# Reading the interface between a minibinder and a sigma-70 factor

The residue to get your bearings from is a tyrosine near the end of the target chain, on a helix where leucines mix with polar and charged side chains. The target is RNA polymerase sigma-70 factor from Saprospirales, possibly just one domain of it, and the binder is a helical protein of 89 residues. All structures and changes in binding here are computed predictions, not measurements.

Target sequence: MPISANSTDEELRRACLKGDRRAQQALYQKYYGKLLGIPMRYTGNQAEAKDLLNQAFLQIFRSLPDYTDSGSFAGWMSTITFRVTMDHLRMEQRYRERYRMEVPERTAIDSRIEGQLEAADIFRCIQQLPDYLRVVFSLYVIDGYQHKDIAAMIGITADTSKWRLRKARQLLQAALEQDYLNNDQSA

Starting binder: DILEEFLDTADDPKERFMVAYRLGRETGGLTPNLIKKHPKKAKRYRRKAKRILRKFLEQAKAAAEEAGEEEILKMAEELEEELKEVYSN

Predicted structure:
């Protein structure tokens, strides 16, 4: 049968190991949406996330000979995609430190939430956090990593990770507070 | 719904449960600070927090039932009880 996105993971993996470009394209198509979700958690725009996903697939193809069938193939690809994403964030942190770029001391989340605050609006506020805060918030609160692990992943100190989480919480609280104040002004 | 779309990126119902659980606890933790800052608005803040937390709890309970693990079902029940305490005076 011809190789396609409907082929089994084993068929796709074997053909990719032989350098079959149709298999590479089929694997990319099969897993594009699932894997794109990973860099989308931490980047501020879709173009950056797509670039990271493409880098991840290059690494996936290079690493195929090293794959051991001890877990899920999808999980293995997700791990590589996550690692490529974290390496990128670590490189951004080193760039920020090298050029002494200031981390913003105060940034208001533009909550512009019309009507009553809903659960989806809280998630949108998280998405509007400055990138350096959102990364730590997502790793800690959403993904459940501890500060020492976050520090190692993105090249900061554990104390900086704790400070960034605290700041992210402050901005989220301010966004919630602003919504309540706007409702008071209507009377 | 952007929350439901985000949760759908996790195929594992246990992972979906943990994400909803952590977001619920985080949101619940923010509410007492707002009440301390604005005690005259406490009833209003509790009402809004209850509505938001109910959504996260519904997602956590659905994921917990899909996972079918006793430990996760217990965590969902504990989350519900803890969030009820957020609404007390």

The binder's first helix lies against target F123. Its second runs from target I142 to L176, and its third covers target A119 and that tyrosine, Y180. Every swap is in the binder, and each round builds on the best design so far and is compared with it.

## Round 1: L34S/I52W

With L34S/I52W, predicted binding goes down. Binder L34 rests against target Q173, L176 and E177, and binder I52 against target L117, E118, A119 and I122. The variant cannot be placed reliably. Serine may cover too little or tryptophan may crowd its neighbors, and neither is kept.

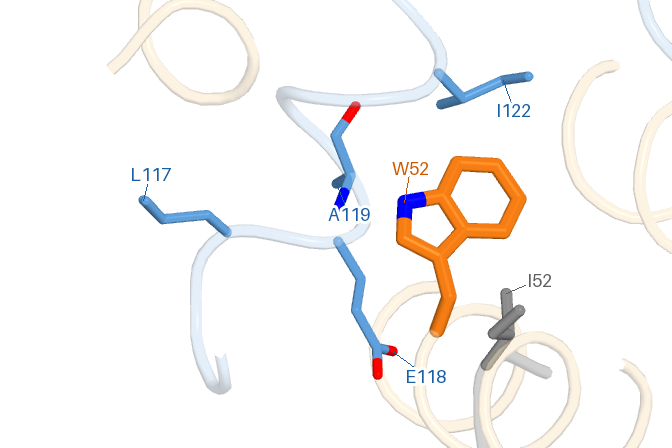
I52W beside target L117, E118, A119 and I122, with the old side chain gray, the new one orange and target residues blue. These views use one predicted model apiece and draw its polar contacts as dashes; the text goes by what most predictions agree on, which may be fewer bonds.

## Round 2: Y45I

For Y45I, the predicted verdict is neutral. Isoleucine keeps the contact with target Y180 and adds L181, so an aromatic ring seems unnecessary. Salt bridging to target D184 shifts from binder K41 and R44 to R47. The starting design stays.

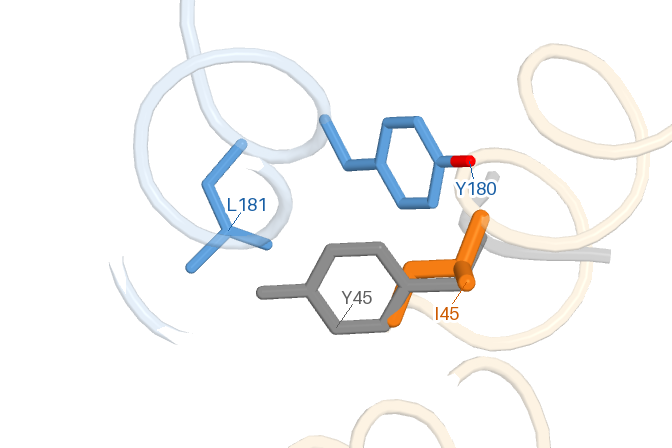
Y45I with target Y180 and L181.

## Round 3: R22L/F56T

The binding prediction for R22L/F56T is much worse. Binder R22 hydrogen-bonds to the backbone of target I142, which a leucine side chain cannot do, and binder F56 covers target A119. With no dependable model of the new complex, the blame cannot be divided. Both swaps are dropped.

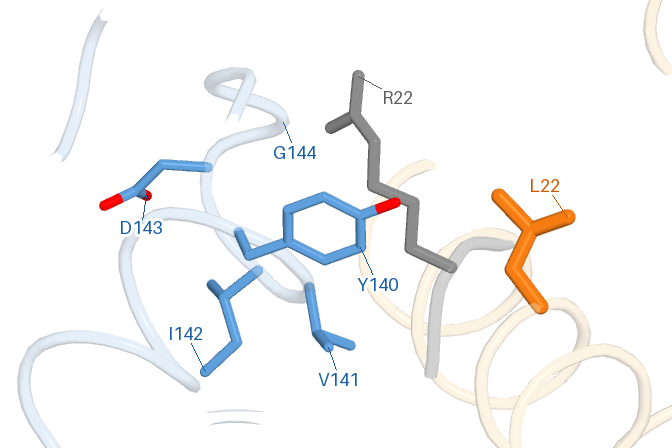
R22L laid onto the earlier design's pose, near target V141, I142 and G144.

## Round 4: R51K/F56G

With R51K/F56G, expected binding falls sharply. Binder R51 hydrogen-bonds to target Q116, while glycine removes the side chain that meets target A119. The new binding geometry is uncertain, and the pair is discarded. Two losses now involve shrinking binder F56, which hints that bulk matters there, though neither isolates it.

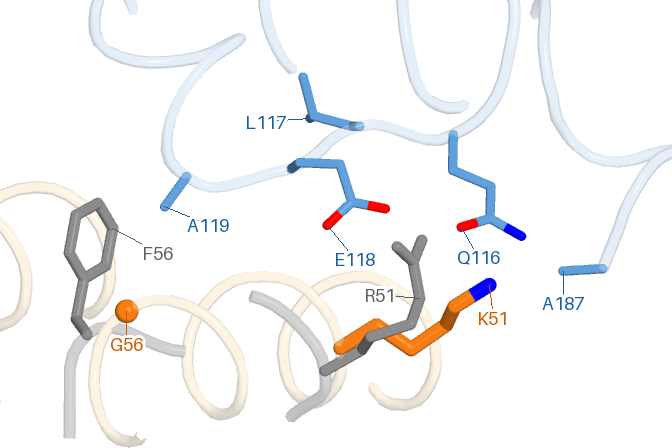
R51K/F56G with target Q116, L117, E118 and A119.

## Round 5: K41N/R44K

K41N/R44K comes out neutral in the prediction. Both original side chains form salt bridges with target D184. Afterward binder N41 only grazes it, while K44 keeps a bridge, so having both looks dispensable. The starting design remains the best design so far.

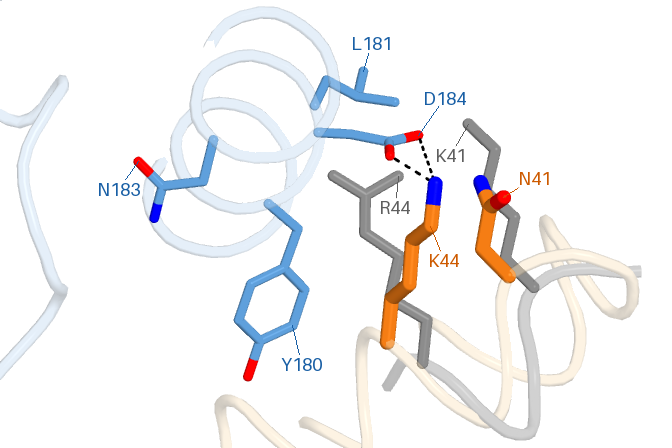
K41N/R44K with target Y180, L181, N183 and D184.

## Round 6: E15L/L34P

The computed verdict on E15L/L34P is much weaker binding. Leucine removes the charge that pairs with target R41, and proline probably distorts the binder's second helix where it meets target L176. Either could explain why no clear bound arrangement emerges. Neither carries forward.

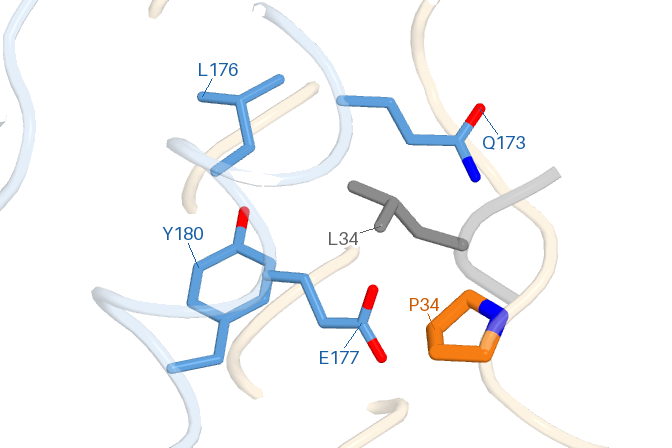
L34P laid onto the earlier design's pose, beside target Q173, L176, E177 and Y180.

## Round 7: L30G/K37L

With L30G/K37L, modelled binding drops steeply. Binder L30 contacts target L176, and binder K37 pairs with target E177. The variant has no trustworthy placement, plausibly because it gives up both nonpolar surface and a complementary charge, and glycine can also loosen a helix. The pair is set aside.

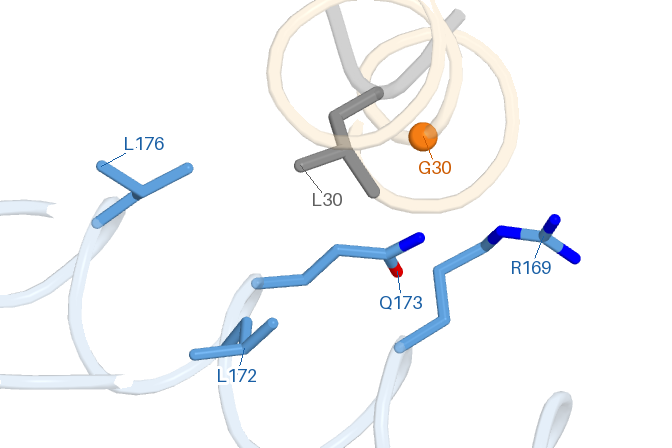
L30G with target R169, L172, Q173 and L176.

## Round 8: A10I

For A10I, the verdict is a large predicted gain. Alanine in this binder loop has no steady target contact, and isoleucine only brushes target R41. Elsewhere, binder T27 picks up target I122, while binder H38 loses its packing against target E177. These small changes don't explain so large an effect, though the bigger side chain might steady the loop. A10I is kept.

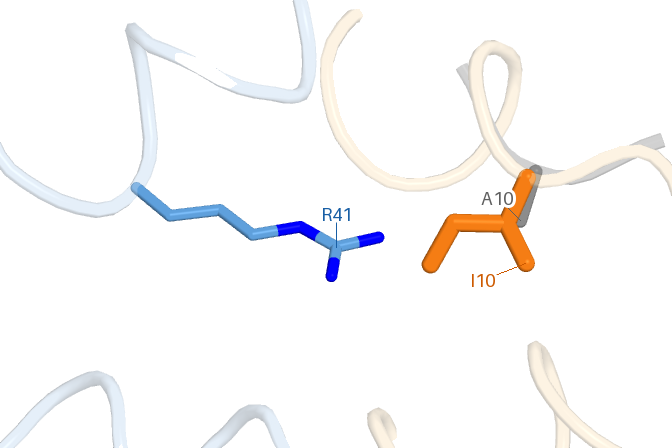
A10I beside target R41.

## Round 9: Y45I/Q59L

The binding prediction for Y45I/Q59L is improved. Binder position 45 touches target Y180 before and after, and position 59 has no steady contact in either form. Binder H38 and K41 gain contact with target L181, while binder R44 loses its bridge to target D184.

Y45I alone is neutral in round 2, which might point to Q59L, but that comparison lacks A10I, so the credit stays open. Both join the best design so far.

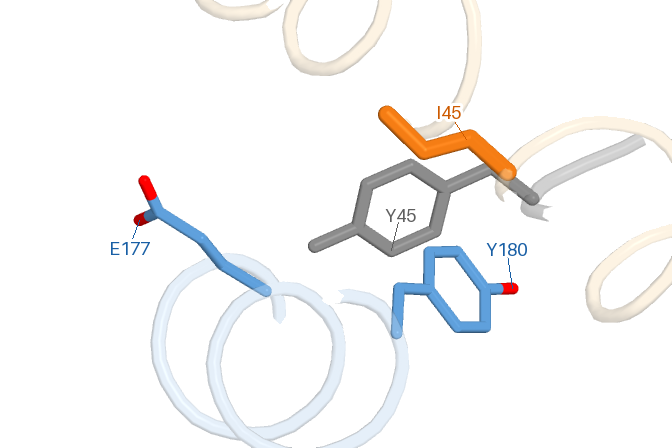
Y45I with target E177 and Y180.

## Round 10: I2K/E15I

With I2K/E15I, predicted binding goes far down. Binder I2 lies against target F123 and R124, so lysine would bring a positive charge close to an arginine. E15I removes the salt bridge to target R41, as E15L does in round 6. Both are plausible causes, but the variant cannot be positioned with confidence. Neither is kept.

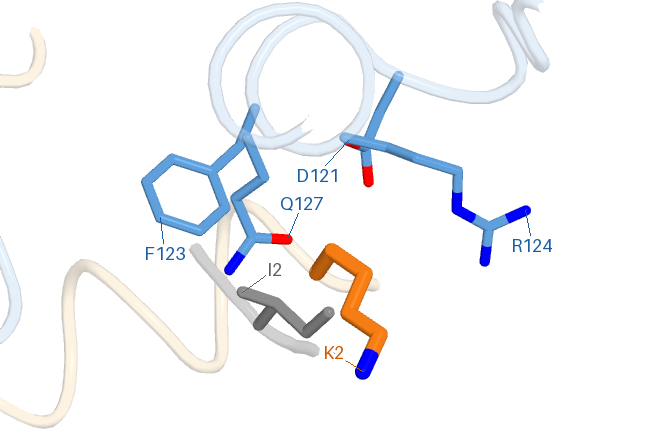
I2K with target D121, F123, R124 and Q127.

## Round 11: D1A/L23Y

D1A/L23Y comes out as a large predicted loss. Binder D1 only skims target A120, whereas binder L23 sits against target I142. Tyrosine may be too bulky or polar for that patch, although the swap is not isolated and no reliable complex is available to check. Both are dropped.

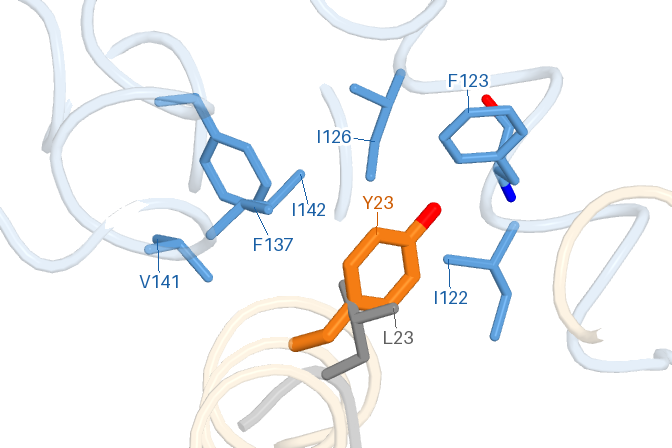
L23Y among target I122, F123, I126, F137, V141 and I142.

## Round 12: R22L

The computed verdict on R22L alone is much worse binding. Arginine lies along target V141 and hydrogen-bonds to the backbone of I142, while leucine hardly reaches either. Binder T9 also loses target G37. Arginine's reach and hydrogen bond probably both matter, and this swap could be enough to account for round 3. Binder R22 stays.

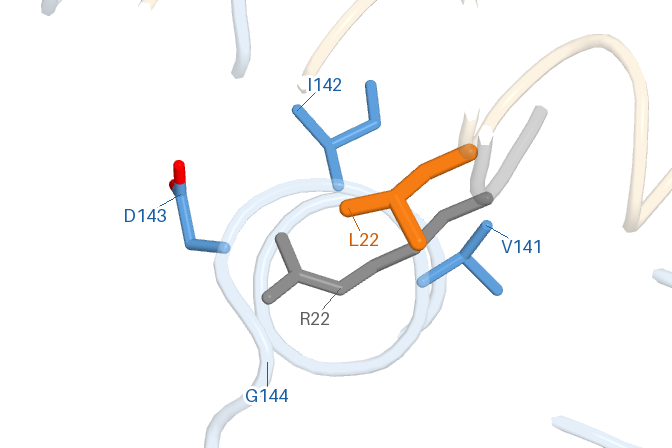
R22L with target V141, I142, D143 and G144.

## Round 13: P32R/K48V

With P32R/K48V, expected binding goes up. Valine gives up lysine's hydrogen bond to the backbone of target D179, keeps Y180 and adds L117. Binder position 32 has no steady target contact either way, but its neighbor T31 gains a hydrogen bond to target Y180. Removing proline may settle the helix, or valine may suit the nonpolar surface. Both carry forward.

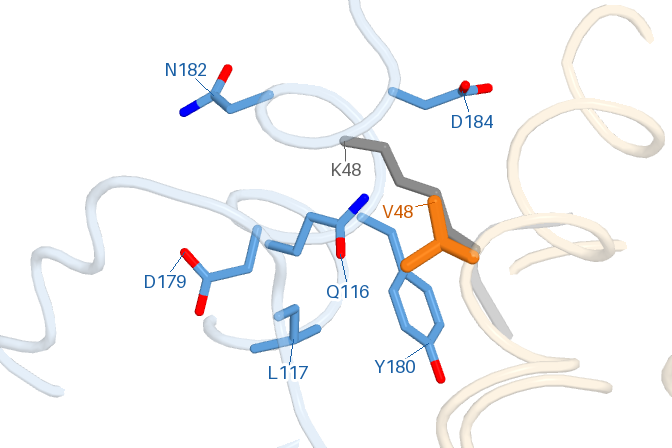
K48V with target L117, D179 and Y180 and their neighbors.

## Round 14: R44K/V48K

For R44K/V48K, the predicted verdict is neutral. Binder position 44 moves from target D184 to L181 and N183. Lysine at binder position 48 trades target L117 for the D179 backbone again. That this reversal is tolerated cautions against crediting valine alone for round 13. The best design so far is unchanged.

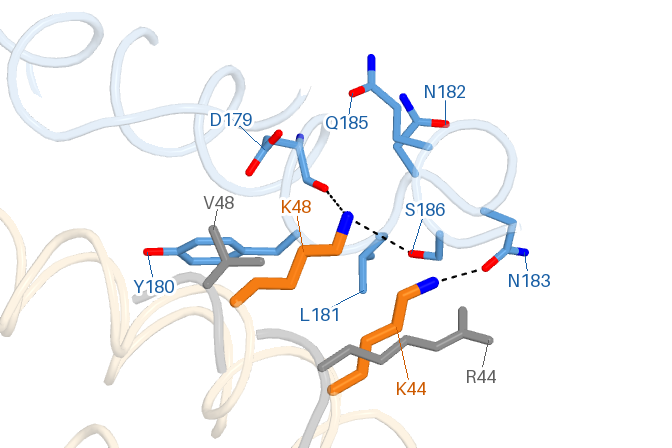
R44K/V48K with target D179, Y180, L181 and N183.

## Round 15: L34I/R44A

The binding prediction for L34I/R44A is steady. Isoleucine meets the same target residues as leucine: Q173, L176, E177 and Y180. Alanine lets go of target D184, suggesting that this contact contributes little. Neither swap is adopted.

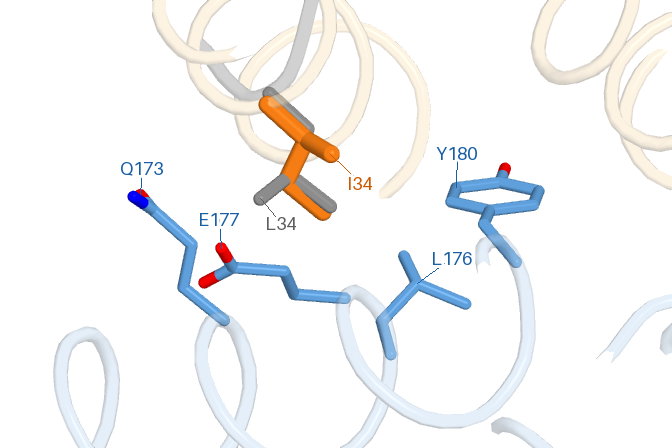
L34I with target Q173, L176, E177 and Y180.

## Round 16: D11E/F56M

With D11E/F56M, modelled binding stays put. Glutamate preserves the salt bridge to target K34, and methionine keeps target I122 while losing A119. Unlike threonine or glycine, methionine is still large and nonpolar, which may be why it is tolerated. The pair is not carried forward.

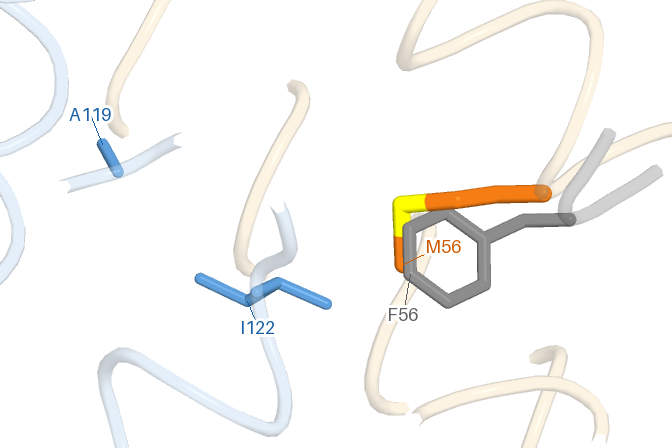
F56M with target A119 and I122.

## The final design: A10I/P32R/Y45I/K48V/Q59L

The overall best is the design from round 13. It is predicted to bind far better than the start, and its interface is modelled with confidence.

Final binder: DILEEFLDTIDDPKERFMVAYRLGRETGGLTRNLIKKHPKKAKRIRRVAKRILRKFLELAKAAAEEAGEEEILKMAEELEEELKEVYSN

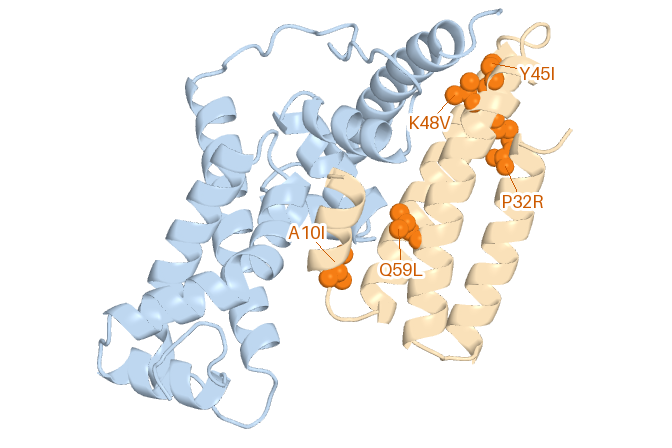
The whole final complex, with the target pale blue, the binder pale orange and side chains that differ from the start as orange spheres.

## What this target wants

The clearest single-position lessons from the predictions are to keep binder R22, which reaches the backbone of target I142, and to prefer isoleucine over alanine at binder position 10.

They also favor nonpolar coverage: binder I2 at target F123, binder L23 at target I142, binder L30 and leucine or isoleucine at 34 along target L176, and binder I52 and a large side chain at 56 around target A119 and I122. Target Y180 accepts binder I45 and V48, though their predicted gains come only together with Q59L and P32R, respectively.

The favored designs keep acidic side chains opposite target K34 and R41 and a lysine opposite target E177, while salt bridges to target D184 look optional. On the less certain evidence of paired swaps, the predictions disfavor glycine or proline at helical contacts, small polar replacements for nonpolar ones, bulky aromatics at binder positions 23 and 52, and a positive charge beside target R124.